Student: The target is the flagellar protein FlgN from Sphingomonadaceae: MTNQRRAERASRSARYLSEEKFQALTGQVQTSYEKLDELLAHMLRMHADMIDTARTAGLEPEKGQKLFRKLNTCVSDLVISREDLVGAHLEATRIRMRTNQAERADGCYSPRPLIEGHQNGIRLVG

The starting nanobody is: QVQLQESGGGLVQAGGSLRLSCAASGSISSSSPMGWYRQAPGKQREFVAISFLNLLIYAGSVKGRFTISRDNAKNTVYLQMNSLEPEDTAVYYCNVYKGSVDYWGQGTQVTVSA

The two are predicted to dock like this:
């Protein structure tokens, strides 16, 4: 057994939890996307309910305008936050690809590119 | 109270295109979120695209390939699906959220063969 093989084994051992932690981190990222999408769907429904409630109550359009602008900004900010999470995930993946873990982690990348699927999930018009 | 009818599904080869339509029986304003969800066998229903006010929101897996559009005068939403992949195979459901109720269509099958 050569010193290079021992150094490589020690480097792998030092990154042994790295493979397990990478799988856990990938799961955390997926969960984060799911929770963000869940929150977005909820906020859209809440925003729609508030518009309907104001209309039913006979609220004049100009009196609700500030509220609805703030709600729209809140939703838009969530969209931006989701895009930032995708960007952070991509950057972390690029850093990992520069390590020995990318060579061992062939199974960490599914045939569907998870990163690409979440990078461009929400688009605002205007 | 709102009834939804999807159309335009079918069988298509990978790389192909389909256009889905969904007509609503009642008046639907832009302040009612309206869009598309899909469900593949053995999976949970997931969002695909939603139109709400000035917002168009897409699932990451379909962004750049799918385009939602909405004709409020016809109470109809469309989903243009380009560059289809086998992973897009699912039953596609139209959805409208109005009066604190989600309304769903019966679904239209989209099958993308390799």
């Amino acid at each position: 057994m050569t010193n290079q093989r021992r150094a490589e084994r020690a480097s792998r051992s030092a990154r042994y939890l790295s493979e397990e932690k990478f799988q856990a981190l990938t799961g955390q990222v997926q969960t984060s996307y799911e929770k963000l999408d869940e929150l977005l769907a909820h906020m859209l429904r809440m925003h729609a309910d508030m518009i309907d409630t104001a209309r039913t109550a006979g609220l004049e359009p100009e009196k609700g305008q500030k509220l609805f602008r703030k709600l729209n900004t809140c939703v838009s900010d969530l969209v931006i936050s989701r895009e930032d999470l995708v960007g952070a995930h991509l950057e972390a993946t690029r850093i990992r690809m520069r390590t020995n873990q990318a060579e061992r982690a062939d199974g960490c990348y599914s045939p569907r590119p998870l990163i690409e699927g979440h990078q461009n999930g929400i688009r605002l018009v205007g | 109270q709102v009834q939804l009818q999807e159309s335009g599904g079918g069988l298509v080869q990978a790389g192909g295109s389909l256009r889905l339509s969904c007509a609503a029986s009642g008046s639907i304003s832009s302040s009612s979120p309206m869009g598309w969800y899909r469900q593949a066998p053995g999976k949970q229903r997931e969002f695909v695209a939603i139109s709400f006010l000035n917002l168009l929101i897409y699932a990451g897996s379909v962004k750049g390939r799918f385009t939602i559009s909405r004709d409020n005068a016809k109470n109809t939403v469309y989903l243009q699906m380009n560059s289809l992949e086998p992973e897009d195979t699912a039953v596609y459901y139209c959805n409208v959220y109005k009066g604190s109720v989600d309304y769903w269509g019966q679904g239209t099958q989209v099958t993308v063969s390799a």

What is the site like?

Tutor: It is mostly helical, with hydrophobic target residues such as L40, L44, I51 and V75 among charged ones, including D37, R45, D49, D52 and R55. Numbering is sequential along each chain, with no antibody scheme. All structures and binding effects here are computed, not measured.

Student: What does the nanobody variant L53→K/L55→D do in CDR2?

Tutor: The starting design has no reliable placement, so these leucines' contacts are unknown. The variant is predicted to bind more weakly. It cannot be placed either, leaving the loss unexplained.

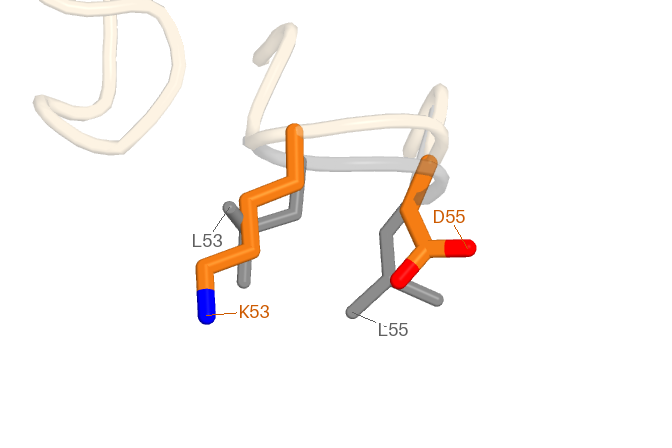
L53→K/L55→D, with the old binder overlaid on the new pose, old side chains gray and new ones orange; target residues, blue elsewhere, are too distant to appear. Only one of the repeated predictions is pictured each time, with dashes for its possible hydrogen bonds; a bond that most other predictions lack is treated as absent in the text.

Student: And S31→R/Y97→P, in CDR1 and CDR3?

Tutor: Again the original contacts are unknown. Computed binding goes down, and the pose stays uncertain. Proline might distort CDR3, but the mutations cannot be judged separately.

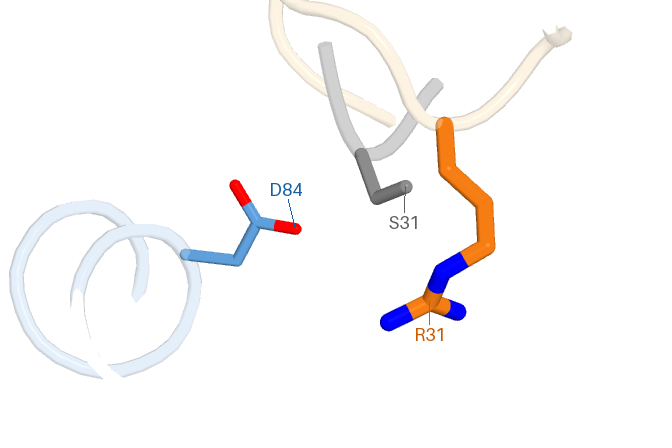
S31→R with target D84, the old binder overlaid on the new pose.

Student: What about S100→G, also without known partners?

Tutor: Removing this CDR3 side chain is predicted to be neutral, with no dependable pose to interpret. The starting design remains the current lead.

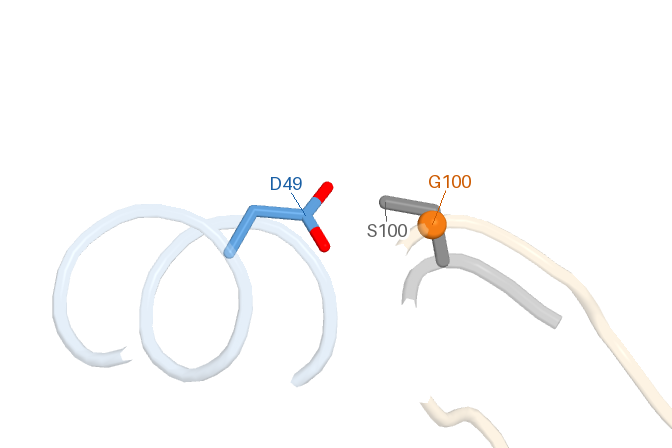
S100→G with target D49.

Student: L55→Q/I57→Y replaces two aliphatic CDR2 residues whose contacts are unknown. What happens?

Tutor: This variant is predicted to bind far more tightly and becomes the current lead. A credible pose emerges, with Y57 against target L40, L44, V75 and V79, while Q55 makes no lasting contact. The broad aromatic ring plausibly anchors the binder on this hydrophobic patch, though neither mutation is tested alone.

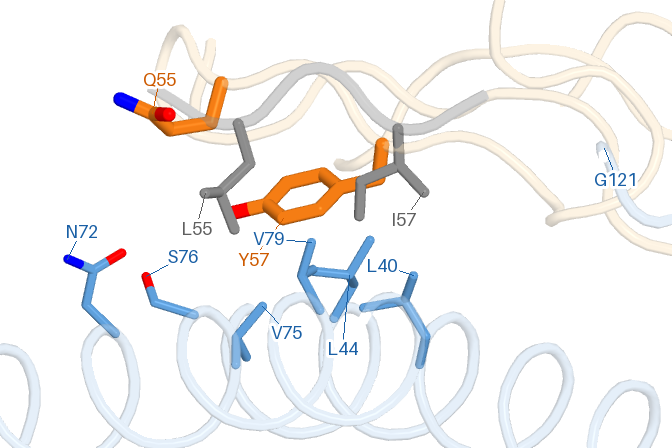
L55→Q/I57→Y with target residues including L40, L44, V75 and V79.

Student: How does S31→R/Y58→N/G99→D fare?

Tutor: S31 rests on target I51, Y58's backbone hydrogen-bonds to target R82, and G99 grazes target D52. The combination is predicted to be deleterious. N58 keeps the backbone bond, but R31 lies against target R55 and D99 sits near target D52. Repulsion between like charges at either spot could explain the loss.

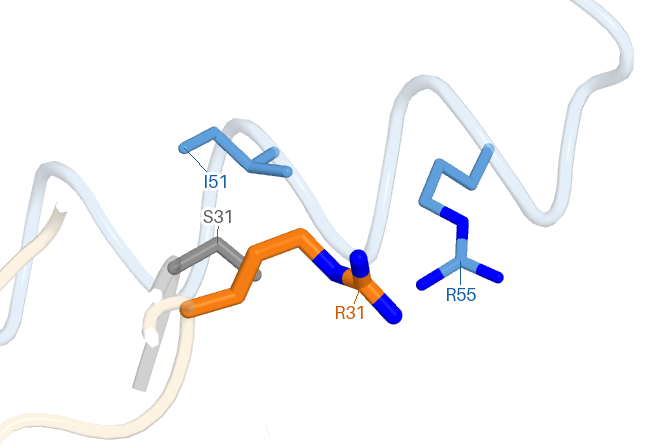
S31→R with target I51 and R55.

Student: What if that serine beside target I51 becomes acidic, with S31→D?

Tutor: Computed binding is essentially unchanged, so S31 stays. D31 forms a salt bridge with target R55, but the attraction may only repay the cost of pulling water away from the charges.

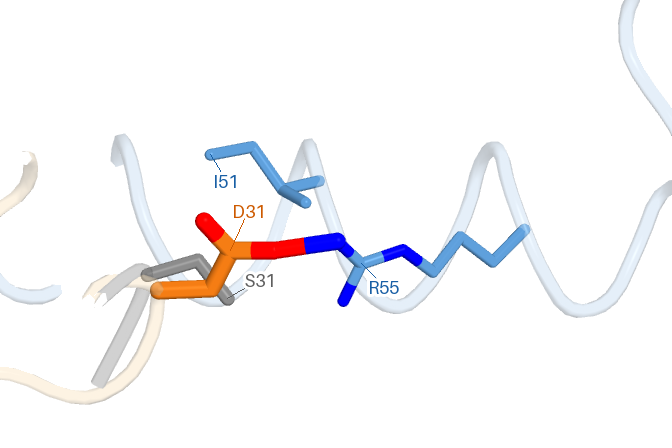
S31→D with target I51 and R55.

Student: And S31→I/D102→Q?

Tutor: Besides S31's contact with target I51, this involves a salt bridge from D102 in CDR3 to target R45. Computed binding drops sharply, and the placement becomes unreliable. Neutral glutamine cannot preserve the ion pair, a plausible cause, although the bulkier I31 may contribute.

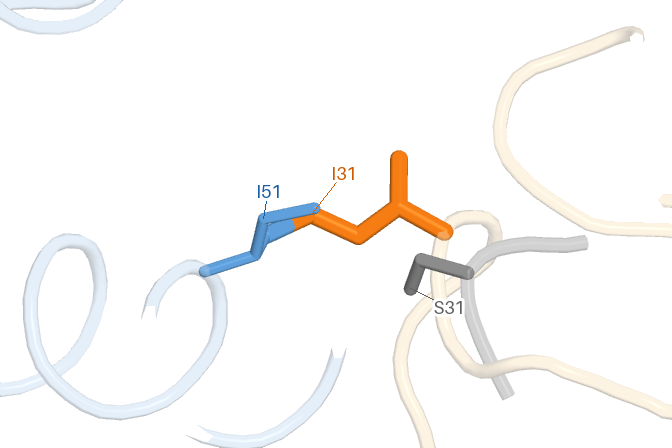
S31→I with target I51.

Student: What does A59→K do?

Tutor: A59, in CDR2, only brushes target D37 and R82. The mutation is predicted to be beneficial and joins the current lead. The long, positive lysine lies along target D37 and forms a salt bridge, which probably helps. The pose also shifts: G99 gains a backbone hydrogen bond to target D52, while the hydrogen bonds from Y58 to target R82 and from N95 to target R45 disappear.

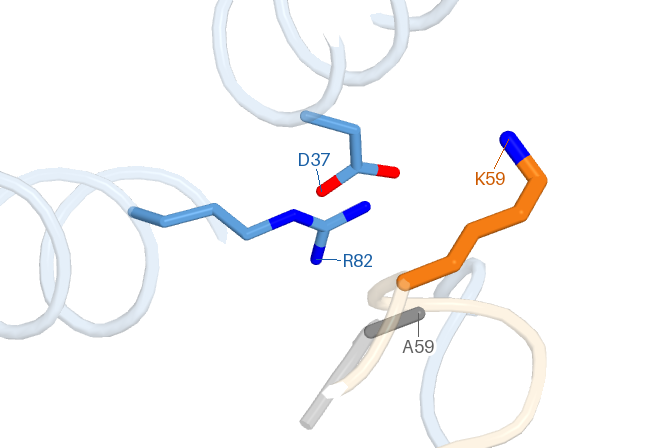
A59→K with target D37 and R82.

Student: How about Y97→S?

Tutor: Y97 lies against target R45 and D49 and hydrogen-bonds to the latter. With serine, the nanobody is predicted to bind far more weakly and has no trustworthy pose. Serine keeps a hydroxyl but probably lacks the reach and packing surface that the ring supplies.

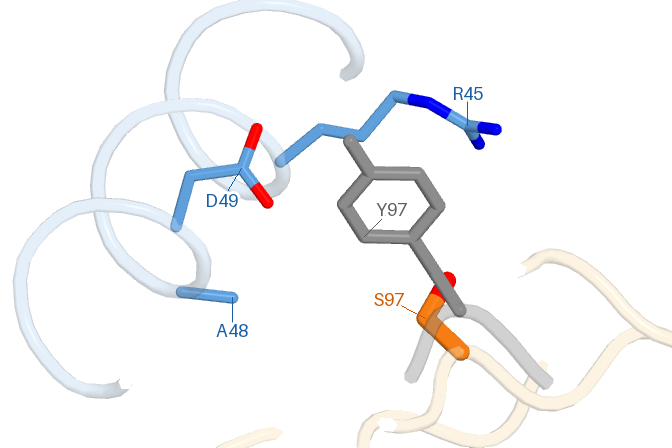
Y97→S overlaid on the earlier pose, with target R45, A48 and D49.

Student: And Y57→D?

Tutor: In the current lead, Y57 covers target L40, L44 and V75. The mutation is predicted to be strongly deleterious. No clear pose remains, but a short, charged side chain likely suits that hydrophobic patch poorly.

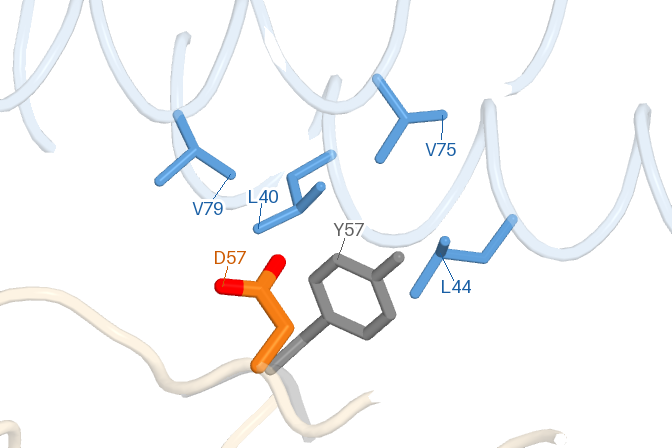
Y57→D overlaid on the earlier pose, with target L40, L44, V75 and V79.

Student: What comes of F52→R/S100→T/D102→E?

Tutor: F52, in CDR2, sits against target L44, H47 and A48; S100 hydrogen-bonds to target D49; and D102 pairs with target R45. Computed binding falls steeply, leaving the new contacts uncertain. Arginine on a largely nonpolar surface is a reasonable suspect, but even the two conservative mutations could upset the geometry of polar contacts.

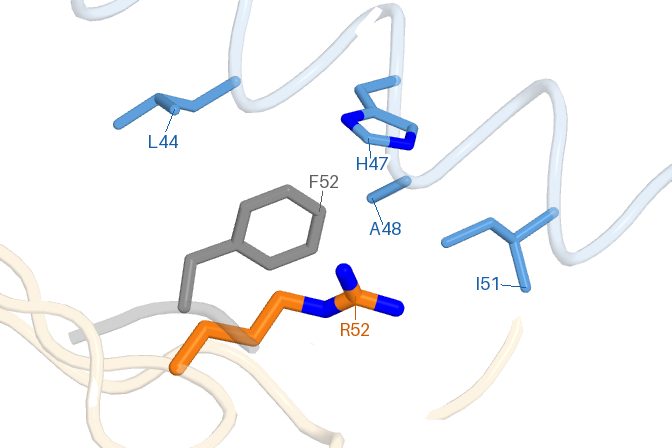
F52→R overlaid on the earlier pose, with target L44, H47, A48 and I51.

Student: What about L53→K by itself?

Tutor: L53 leans on target I51. This variant is predicted to bind more weakly. K53 still touches that isoleucine, and F52 reaches it too as the pose shifts, so the contacts alone do not explain the decline. Perhaps a charge is costly beside a hydrophobic partner.

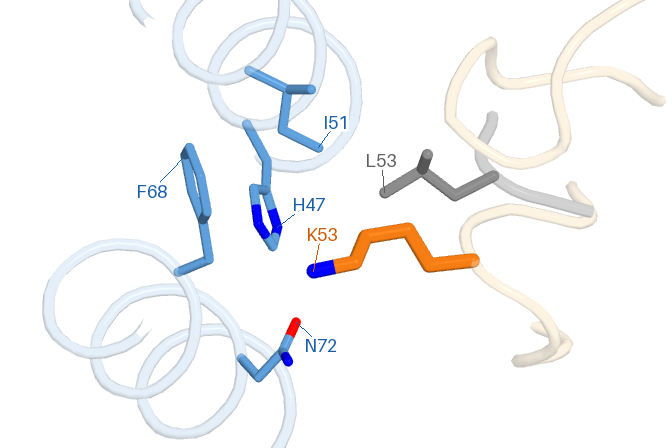
L53→K with target H47, I51, F68 and N72.

Student: How does S29→P/L56→N/G99→L compare?

Tutor: S29 in CDR1 and L56 in CDR2 have no persistent partners, while G99's backbone bonds to target D52. Computed binding goes up, and all three mutations enter the current lead. L99 keeps the backbone bond and adds packing against target D52; P29 and N56 remain without steady contacts. The added packing may help, as might proline stiffening CDR1, but no variant separates these effects.

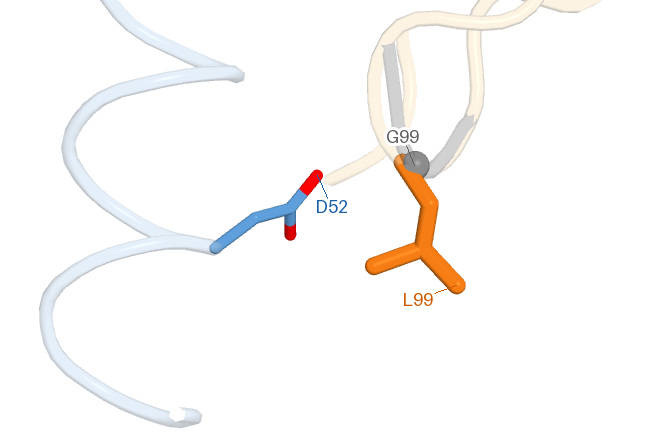
G99→L with target D52.

Student: And F52→L?

Tutor: F52 now spans target L44, H47, A48 and I51. Leucine is predicted to be deleterious. It retains only target L44 and H47, suggesting that hydrophobicity is not enough here and the ring's breadth matters.

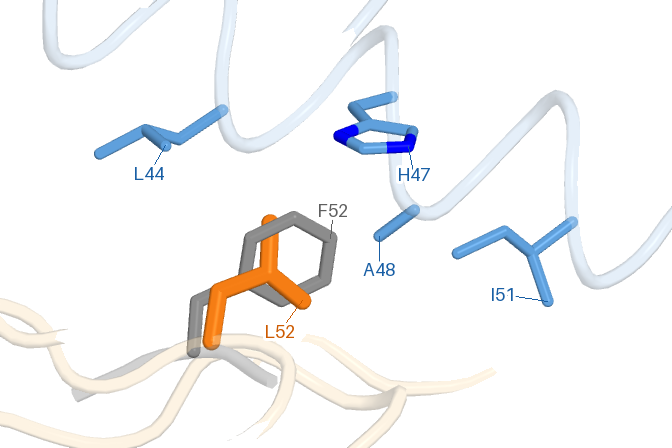
F52→L with target L44, H47, A48 and I51.

Student: What happens with S31→I/Y97→L/S100→F?

Tutor: In the current lead, S31 touches target I51 and hydrogen-bonds to target R55. Y97 and S100 both hydrogen-bond to target D49, with Y97 also against target R45. The variant is predicted to bind much more weakly and cannot be placed reliably. Each mutation removes a hydroxyl, so lost hydrogen bonding is a likely contributor.

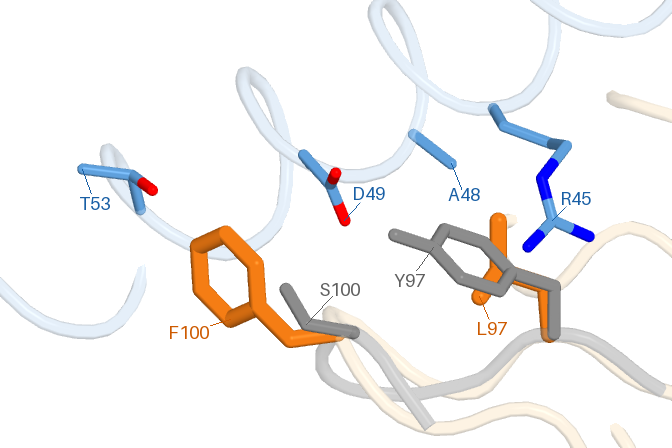
Y97→L/S100→F overlaid on the earlier pose, with target R45, A48, D49 and T53.

Student: S31→A/F52→V alters the serine bonded to target R55 and the ring spanning target L44 to I51. What is the result?

Tutor: Computed binding goes down a long way. A31 still touches target I51 but loses the hydrogen bond, V52 scarcely reaches target L44, and L53 loses contact with target I51. Reduced packing fits the result for F52→L, though the missing bond may matter too.

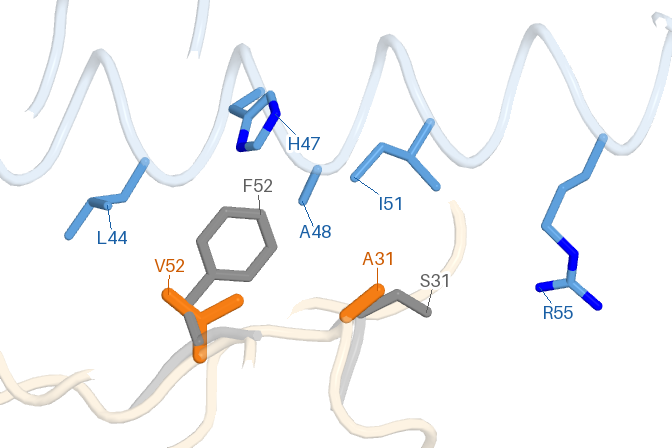
S31→A/F52→V with target L44, H47, A48, I51 and R55.

Student: And S31→H/F52→G/D102→T, changing those same residues plus the aspartate paired with target R45?

Tutor: Together they are predicted to be severely deleterious, and no convincing pose remains. Losing both the aromatic ring and the negative charge probably costs too much, while histidine's part is unclear.

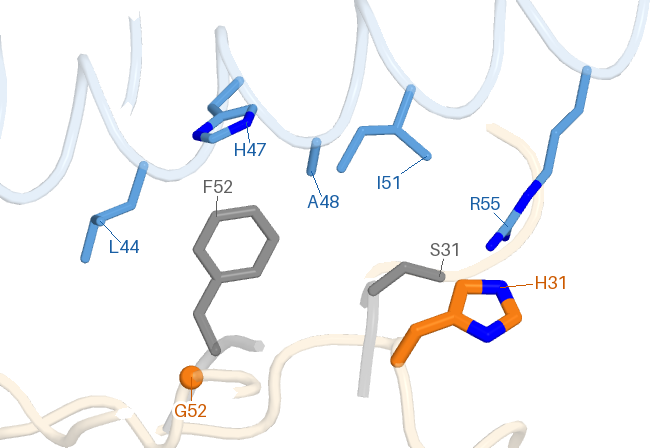
S31→H/F52→G overlaid on the earlier pose, with target L44, H47, A48, I51 and R55.

Student: Which design is best overall?

Tutor: The one carrying S29→P/L55→Q/L56→N/I57→Y/A59→K/G99→L, which has a confidently modelled interface and is predicted to bind far more tightly than the start: QVQLQESGGGLVQAGGSLRLSCAASGSIPSSSPMGWYRQAPGKQREFVAISFLNQNYYKGSVKGRFTISRDNAKNTVYLQMNSLEPEDTAVYYCNVYKLSVDYWGQGTQVTVSA

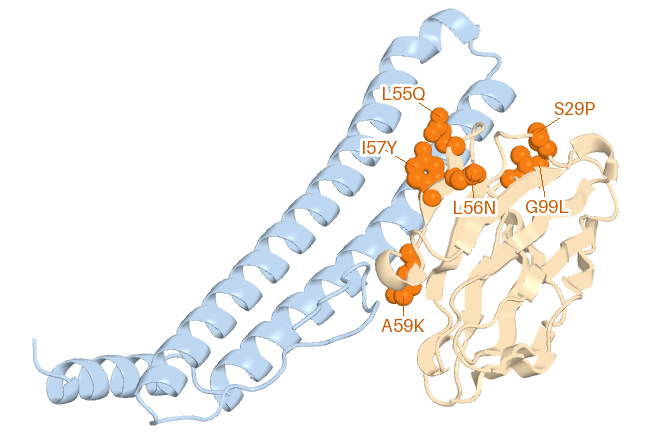
The final complex, with the target pale blue, the binder pale orange and side chains that differ from the start as orange spheres.

Student: So what does this target want from a binder?

Tutor: The predictions favor aromatic rings in CDR2: Y57 on target L40, L44 and V75, and F52 across target L44, H47, A48 and I51. The binder's P33, F47, I50 and L53 extend this nonpolar surface.

Around it, they favor complementary charges, with K59 facing target D37, D102 facing target R45 and the untested framework K63 facing target E83. In CDR3, the hydroxyl-bearing Y97 and S100 bond to target D49, while L99 offers packing and a backbone bond to target D52. At binder position 31, serine suffices, and adding a salt bridge brings no predicted gain.

They argue against shrinking the binder's rings at 52, 57 or 97, putting charges on its hydrophobic contacts at 53 or 57 and, less certainly, removing D102's charge or placing like charges beside target D52 and R55.